User: Which surface of the nucleotide-binding protein XAC3671, from Xanthomonas axonopodis pv. citri, does this 63-residue minibinder cover?

Target: MPSFDVVSEVDKHELTNAVDQANRELDTRFDFKGVEARFELEDGKVINQSAPSDFQIKQMTDILRARLLARGIDIRCLEFGDVETNLAGARQKVTVKQGIEQKQAKQLVAKLKEAKLKVEAQINGDKLRVTGKKRDDLQDAIALLKKADFELPLQFDNFRD

Starting binder: QHLSPEQREAAIAMLKRMIMFAQRMLNRLIKSGDDSEEAVAMAEFLREMIEYLYEMLREVESQ

Structure prediction before any mutation:
């Protein structure tokens, strides 16, 4: 039976490149000259922002978003933690959400069922598999999910006949 | 609104110097650990001034 996967993935190379470009921007900006500020990508999952003040963390957030967008990374995958401040400076963790959580997958299954599409959906780890008798039924499912404006960016791959 | 190239360059340089100075003042104030009512008010004033200076810089640079 025809099938495809629904995933929410971030290209790790593009993510690394975007963070590198964000740091290079800090090195060239007049307002960061001589400032101890840095983006640090941890395990491809967390971007640690550090700077002398919370004001500069806000500026860095704008830089980070612009560099990610320039690399084609949908910023809906970002979750910004609280800004922590002390005498040593300000820090913030930015989590890069990857994969579809079980709760999110159930929401997607429910959307497909509510639309009464001729497909079946199976949760498979951090992915969703959609199966149907006809390719047109699969295309209807894809169109629905694209219109859903879901809280994560979605990609569709692993098409099978 | 129409600045000569020389006037535009001078305005940009002045705004950048003002931003750098205000940011240094804010960073020193935060690092001092002074949480008095006066220090908190000064920090908020500096944040607002810096935001305004960036807005002016963006406007001048976009001409």
């Amino acid at each position: 039976m025809p099938s495809f996967d629904v995933v929410s993935e971030v290209d790790k190379h593009e993510l690394t490149n975007a963070v590198d470009q964000a740091n290079r921007e800090l090195d060239t900006r007049f307002d960061f000259k001589g400032v101890e500020a840095r983006f640090e990508l941890e395990d491809g999952k967390v971007i640690n922002q550090s700077a002398p003040s919370d004001f500069q963390i806000k500026q860095m957030t704008d830089i980070l978003r612009a560099r990610l967008l320039a690399r084609g990374i949908d910023i809906r995958c970002l979750e910004f933690g609280d800004v922590e401040t002390n005498l040593a400076g300000a820090r913030q963790k930015v989590t890069v959400k990857q994969g579809i959580e079980q709760k999110q997958a159930k929401q997607l299954v429910a959307k497909l069922k509510e639309a009464k599409l001729k497909v079946e959906a199976q949760i498979n780890g951090d992915k969703l598999r959609v199966t149907g008798k006809k390719r047109d039924d699969l295309q209807d499912a894809i169109a629905l999910l694209k219109k859903a404006d879901f809280e994560l960016p979605l990609q569709f791959d692993n098409f099978r006949d | 609104q129409h600045l000569s190239p020389e006037q535009r360059e001078a305005a940009i340089a002045m705004l950048k110097r003002m931003i750098m100075f205000a940011q240094r003042m804010l960073n020193r104030l935060i690092k001092s650990g002074d949480d008095s009512e006066e220090a908190v008010a000064m920090a908020e004033f500096l944040r607002e001034m810096i935001e305004y200076l960036y807005e002016m810089l963006r406007e001048v640079e976009s001409q």

Reply: It covers a mostly helical patch around target Phe30, Asp31 and the stretch from Pro52 to Gln59. The binder's first helix lays Lys16, Ile19 and Met20 against target Phe30, while its second covers target Phe55. All structures and outcomes here come from computational prediction rather than measurement.

User: Binder Gln23 hydrogen-bonds to target Gln59, and binder Leu26 has no stable partner. Binder Tyr54, on the second helix, hydrogen-bonds to target Asp31 and Gln59 and touches Phe55. Do Gln23→Arg, Leu26→Tyr and Tyr54→Trp improve predicted affinity?

Reply: No, predicted affinity drops, so the starting design remains the current lead. No reliable placement emerges. The larger side chains may crowd the interface, but their effects cannot be separated.

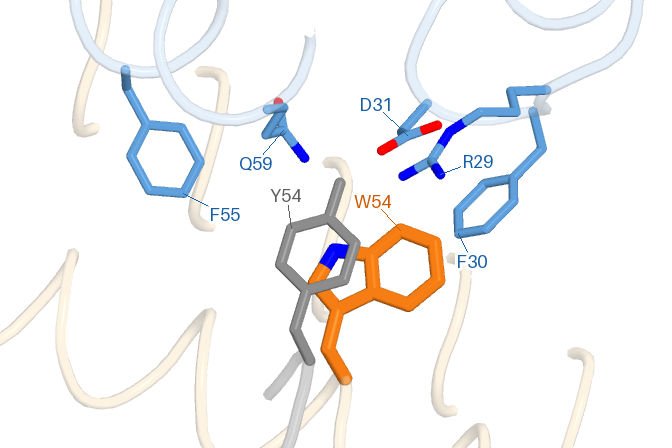
Tyr54→Trp near target Asp31, Phe55 and Gln59, with the old side chain gray, the new one orange and target residues blue. These views use one predicted model apiece and draw its polar contacts as dashes; some don't hold up in repeat predictions, and the text doesn't count them.

User: Binder Ile19 rests on target Phe30. Is Ile19→Leu predicted to be affinity-enhancing, affinity-reducing or neutral?

Reply: Affinity-reducing, by prediction, and the docking is uncertain. Both residues are hydrophobic and equal in size, so the position of the branch may matter.

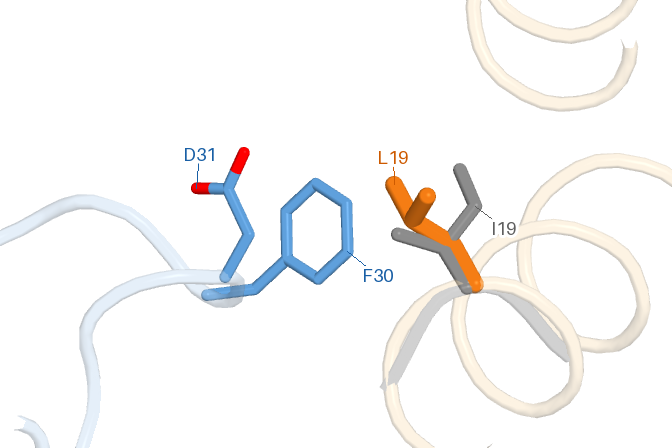
Ile19→Leu, overlaid on the earlier pose, near target Phe30 and Asp31.

User: Tyr54→Lys replaces the ring that meets target Asp31, Phe55 and Gln59. Is modelled binding an improvement or a regression?

Reply: A predicted regression, without a dependable binding geometry. Lysine could pair with target Asp31, but probably cannot reproduce the ring's broad packing.

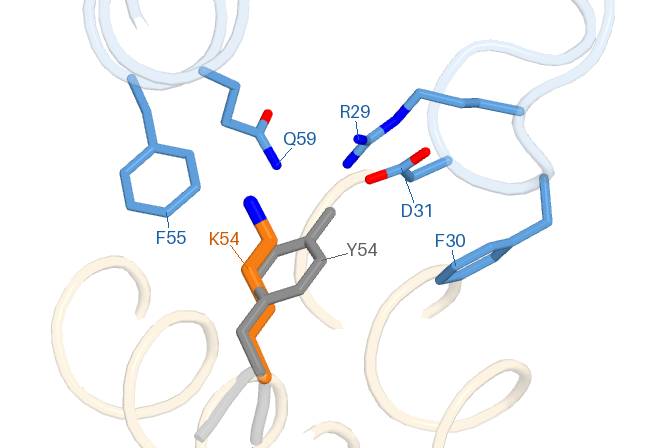
Tyr54→Lys, overlaid on the earlier pose, near target Asp31, Phe55 and Gln59.

User: The binder's first-helix Ile30 touches target Ser53, and its second-helix Glu51 touches target Phe55. Should Ile30→Val with Glu51→Trp be expected to make it stick better?

Reply: Yes, predicted binding improves, and this becomes the current lead. Binder Val30 meets target Ala88 and Gly89, while binder Trp51 hydrogen-bonds to target Asp54 and lies against Asp54, Phe55 and Lys58. Elsewhere, binder Gln23 gains target Ser53 and Gln56, and binder Arg24 bonds to the target's Lys33 backbone. Tryptophan plausibly buries more surface and removes a negative charge near an aspartate, though either replacement could contribute.

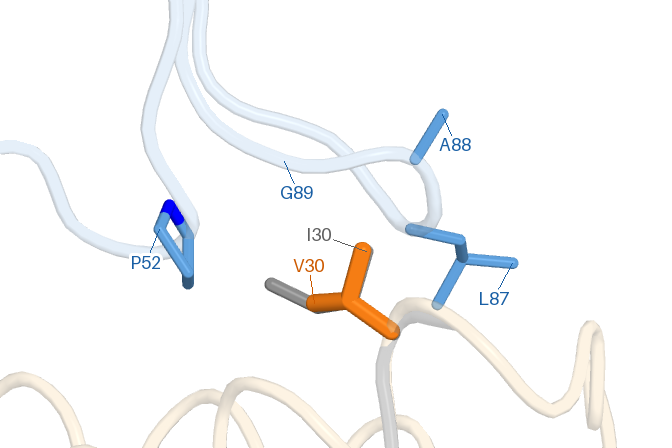
Ile30→Val near target Pro52, Ala88 and Gly89, with the old binder overlaid on the new pose.

User: On the first helix, binder Leu26 now touches target Pro52 and Ser53, binder Asn27 bonds to the target's Gly34 and Glu36 backbone, and binder Lys31 forms a salt bridge with target Glu36. Which way would predicted binding move with Leu26→Asn, Asn27→Tyr and Lys31→Gly?

Reply: Sharply downward, most likely. The complex is too uncertain to read, but these replacements remove a hydrophobic group, a backbone-binding amide and a charge partner. Glycine may also loosen the helix.

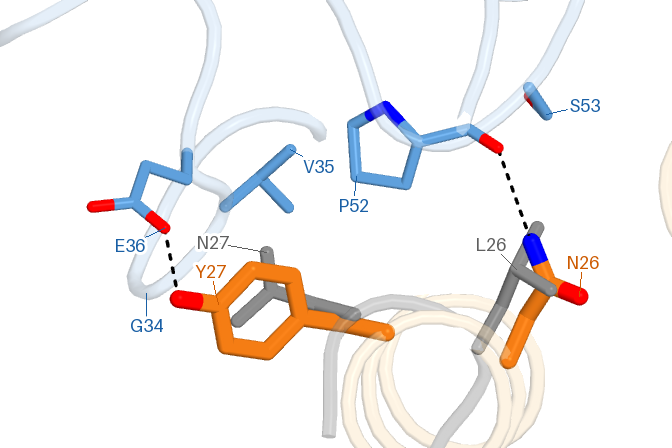
Asn27→Tyr and Leu26→Asn near target Gly34, Glu36, Pro52 and Ser53.

User: Binder Gln23 bonds to target Ser53, and binder Lys31 pairs with target Glu36. Is predicted binding lost with Gln23→Ala and Lys31→Ile?

Reply: Yes, computed binding declines steeply, leaving no trustworthy arrangement. Neither new side chain can make those polar interactions, which may explain the drop.

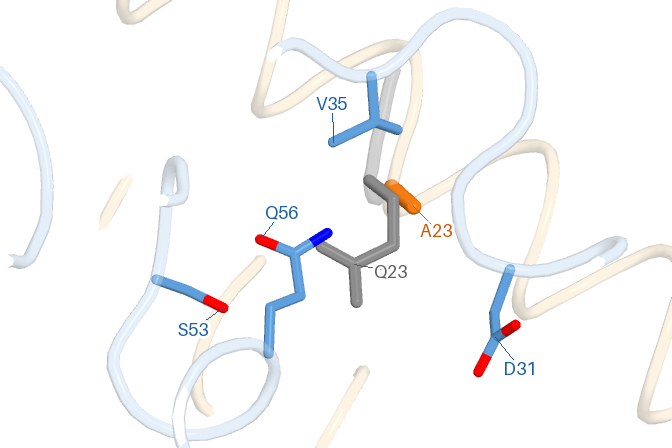
Gln23→Ala near target Asp31, Ser53 and Gln56.

User: Binder Tyr54 still bonds to target Asp31 and Gln59. Does Tyr54→Met improve computed affinity?

Reply: No, computed affinity drops greatly, and the binder's position is unresolved. Methionine is hydrophobic but lacks both ring and hydroxyl, suggesting that greasiness alone is insufficient here.

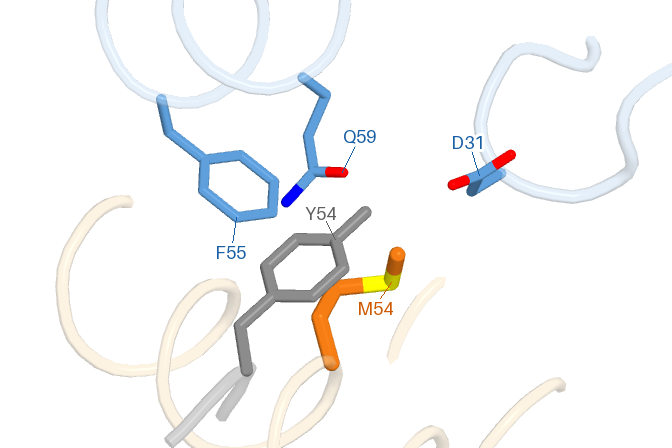
Tyr54→Met near target Asp31, Phe55 and Gln59.

User: Binder Val30 sits against target Ala88 and Gly89. How would you categorise Val30→Met?

Reply: Strongly affinity-reducing in the prediction, with no convincing docking. A long, unbranched side chain may fit poorly against this target loop.

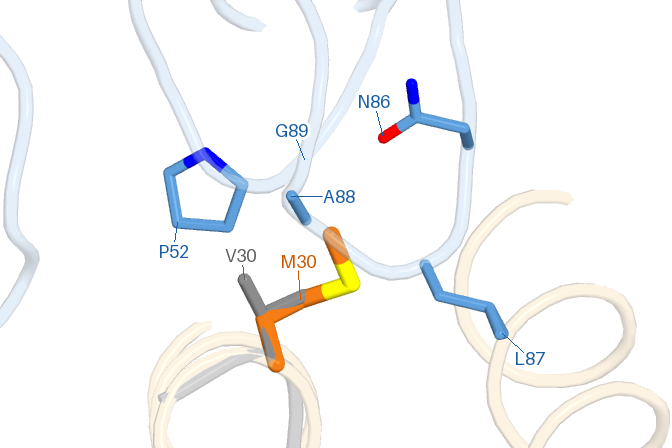
Val30→Met, overlaid on the earlier pose, near target Pro52, Ala88 and Gly89.

User: Binder Gln23 bonds to target Ser53 and touches Gln56. Is Gln23→Asn an improvement or a regression over the current lead?

Reply: A large improvement in predicted binding, and it is carried forward. Binder Asn23 hydrogen-bonds to the backbone of target Asp31 instead. Being one carbon shorter, it may place the same amide more favorably and give up less flexibility on binding.

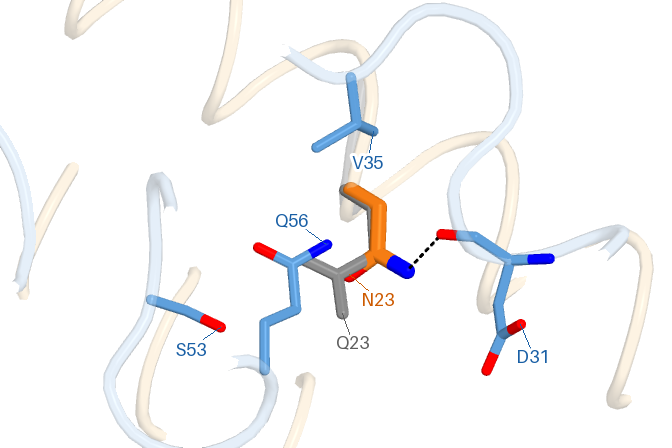
Gln23→Asn near target Asp31, Ser53 and Gln56.

User: Binder Ile19 now grazes target Phe30 and Asp31, binder Glu48 has no regular partner, and binder Trp51 covers target Asp54, Phe55 and Lys58. Are Ile19→Val, Glu48→Arg and Trp51→Glu predicted to tighten binding?

Reply: No, modelled binding is much worse. Binder Arg48 gains a salt bridge to target Asp54, but binder Glu51 keeps only target Phe55, and binder Val19 just brushes target Asp31. Binder Val30 and Ile50 also lose target Gly89 and Phe55, respectively. The lost packing probably outweighs the new charge pair.

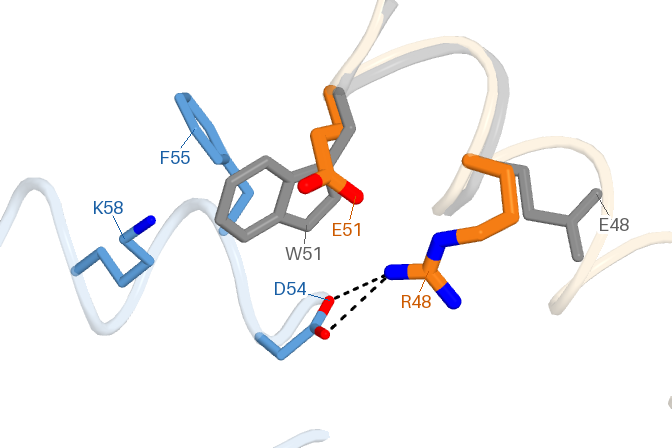
Trp51→Glu and Glu48→Arg near target Asp54, Phe55 and Lys58.

User: Binder Arg24 bonds to the backbone of target Lys33, close to its like charge. Binder Leu26 touches target Pro52 and Ser53, and binder Tyr54 holds target Asp31 and Gln59. Where would predicted binding go with Arg24→Lys, Leu26→His and Tyr54→Leu?

Reply: Far downward, most likely, with no settled geometry. Earlier rounds make the missing tyrosine a plausible cause, though this round does not isolate it.

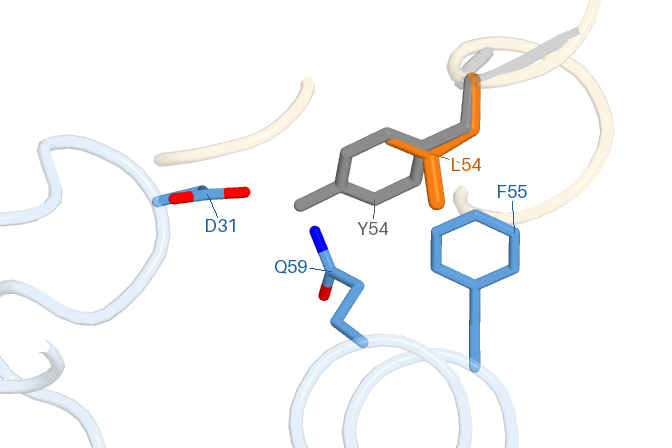
Tyr54→Leu, overlaid on the earlier pose, near target Asp31, Phe55 and Gln59.

User: Binder Arg47, on the second helix, bonds to the target backbone at Pro52 and Asn86, while binder Leu26 leans on that same proline. Is computed binding lost with Leu26→Ile and Arg47→Tyr?

Reply: Yes, it is predicted to decline heavily, and the new contacts are unclear. Tyrosine probably cannot bridge the two loops as arginine does, and isoleucine may alter the packing.

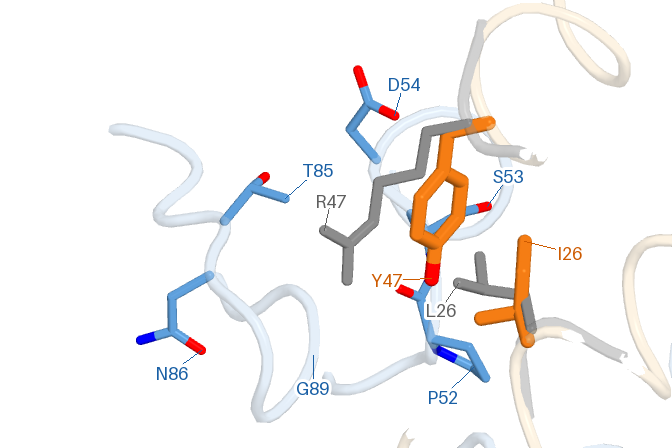
Arg47→Tyr and Leu26→Ile, overlaid on the earlier pose, near target Pro52, Ser53 and Asn86.

User: Binder Asn23 bonds to target Asp31, binder Leu26 meets target Pro52 and Ser53, and the binder's loop residue Asp35 skims target Leu87. Do Asn23→Asp, Leu26→Ile and Asp35→Asn raise predicted affinity?

Reply: No, predicted affinity falls sharply, without a credible placement. Aspartate cannot donate asparagine's hydrogen bond and may repel target Asp31, although the other replacements could share the blame.

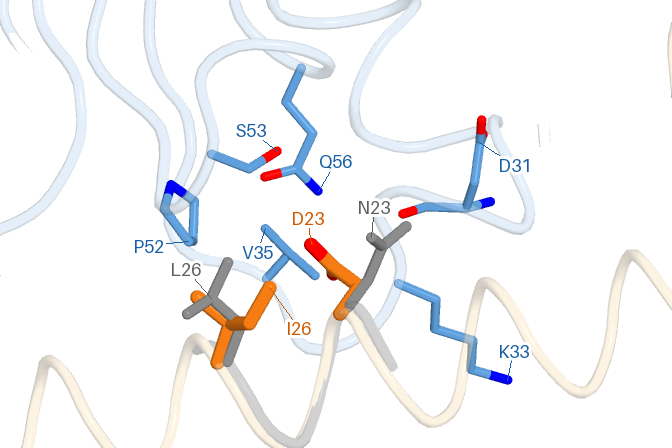
Asn23→Asp and Leu26→Ile, overlaid on the earlier pose, near target Asp31, Pro52 and Ser53.

User: Binder Glu38 makes no lasting contact, while binder Trp51 and Tyr54 both lie against target Phe55 and its neighbors. How would you categorise Glu38→Gly, Trp51→Glu and Tyr54→Met?

Reply: Strongly affinity-reducing, as modelled. The docking is unreliable, but removing both aromatic rings likely strips away much of the second helix's packing against the target.

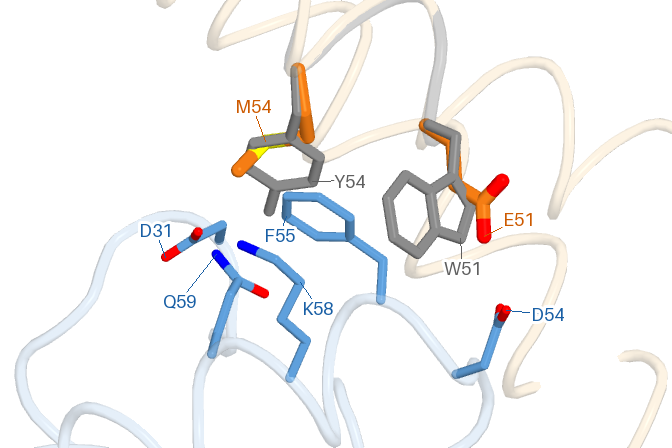
Tyr54→Met and Trp51→Glu, overlaid on the earlier pose, near target Asp31, Phe55 and Lys58.

User: Binder Val30 touches target Pro52, Ala88 and Gly89, binder Asp35 skims target Leu87, and binder Glu48 lacks a steady partner. Are Val30→Leu, Asp35→Arg and Glu48→Arg an improvement or a regression?

Reply: A predicted improvement, and all three enter the current lead. Binder Leu30 nestles against target Pro52 and Leu87, binder Arg35 only skims that leucine, and binder Arg48 has no consistent contact. Binder Ile50 loses target Phe55, and binder Trp51 loses its hydrogen bond to target Asp54. Leucine's hydrophobic fit or the added positive charge may help, but the contacts do not settle it.

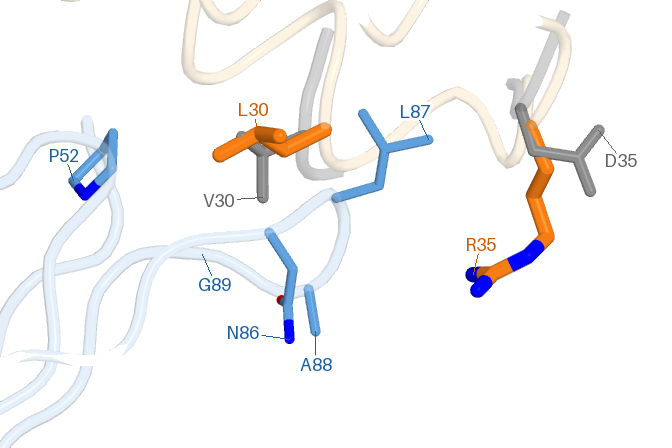
Val30→Leu and Asp35→Arg near target Pro52, Leu87 and Ala88.

User: Binder Trp51 still covers target Asp54, Phe55 and Lys58, and binder Leu57 hardly reaches target Phe30. Are Trp51→Glu and Leu57→Ile expected to make the binder stick better?

Reply: No, predicted binding is far worse. Binder Glu51 retains only target Phe55, and binder Ile57 has no stable contact. Binder Asn23 gains target Val35 and Gln56, but binder Ile19, Arg24 and Asn27 lose interactions with target Phe30, Lys33 and Gly34, respectively. Losing the large ring may shift the whole interface.

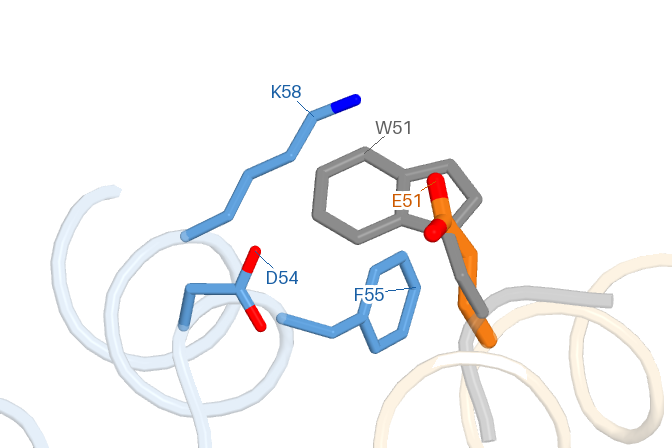
Trp51→Glu near target Asp54, Phe55 and Lys58.

User: Binder Ser62, at the end of the second helix, has no persistent target contact. Is predicted binding lost with Ser62→Ala?

Reply: No, it is predicted to stay about the same, and the current lead keeps its serine. Alanine also lies away from the target, which probably explains the indifference.

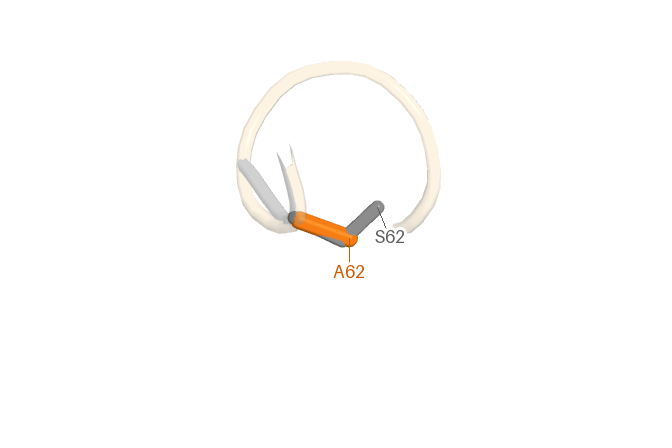
Ser62→Ala, with no target residue close enough to draw.

User: Which design comes out best overall?

Reply: The one carrying Gln23→Asn, Ile30→Leu, Asp35→Arg, Glu48→Arg and Glu51→Trp. It has a confidently modelled interface and is predicted to bind far better than the start.

Final binder: QHLSPEQREAAIAMLKRMIMFANRMLNRLLKSGDRSEEAVAMAEFLRRMIWYLYEMLREVESQ

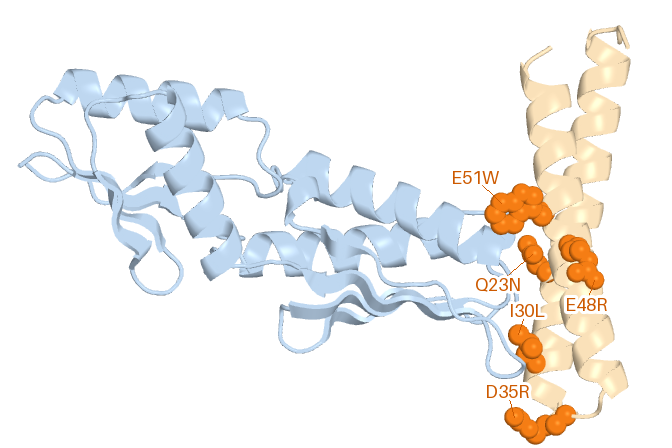
The final complex, with the target pale blue, the binder pale orange and side chains that differ from the start as orange spheres.

User: What does this target want from a binder?

Reply: On the binder's second helix, the predictions favor two aromatics around target Phe55: Trp51 for broad packing, and Tyr54 for packing plus hydrogen bonds to target Asp31 and Gln59. Binder Arg47 bridges the backbones of two target loops.

On the first helix, they favor a short, neutral amide at 23 and a branched hydrophobic residue at 30. Binder Arg24 and Asn27 bond to the target backbone, binder Lys31 pairs with target Glu36, and binder Leu26 covers target Pro52, though these were only changed in combination. Binder Lys16, Ile19 and Met20 cover target Phe30.

Among single binder replacements, the predictions disfavor lysine or methionine at 54, methionine at 30 and even leucine at 19. Combined replacements suggest, less directly, avoiding acidic residues at 23 and 51, both of which sit near target aspartates.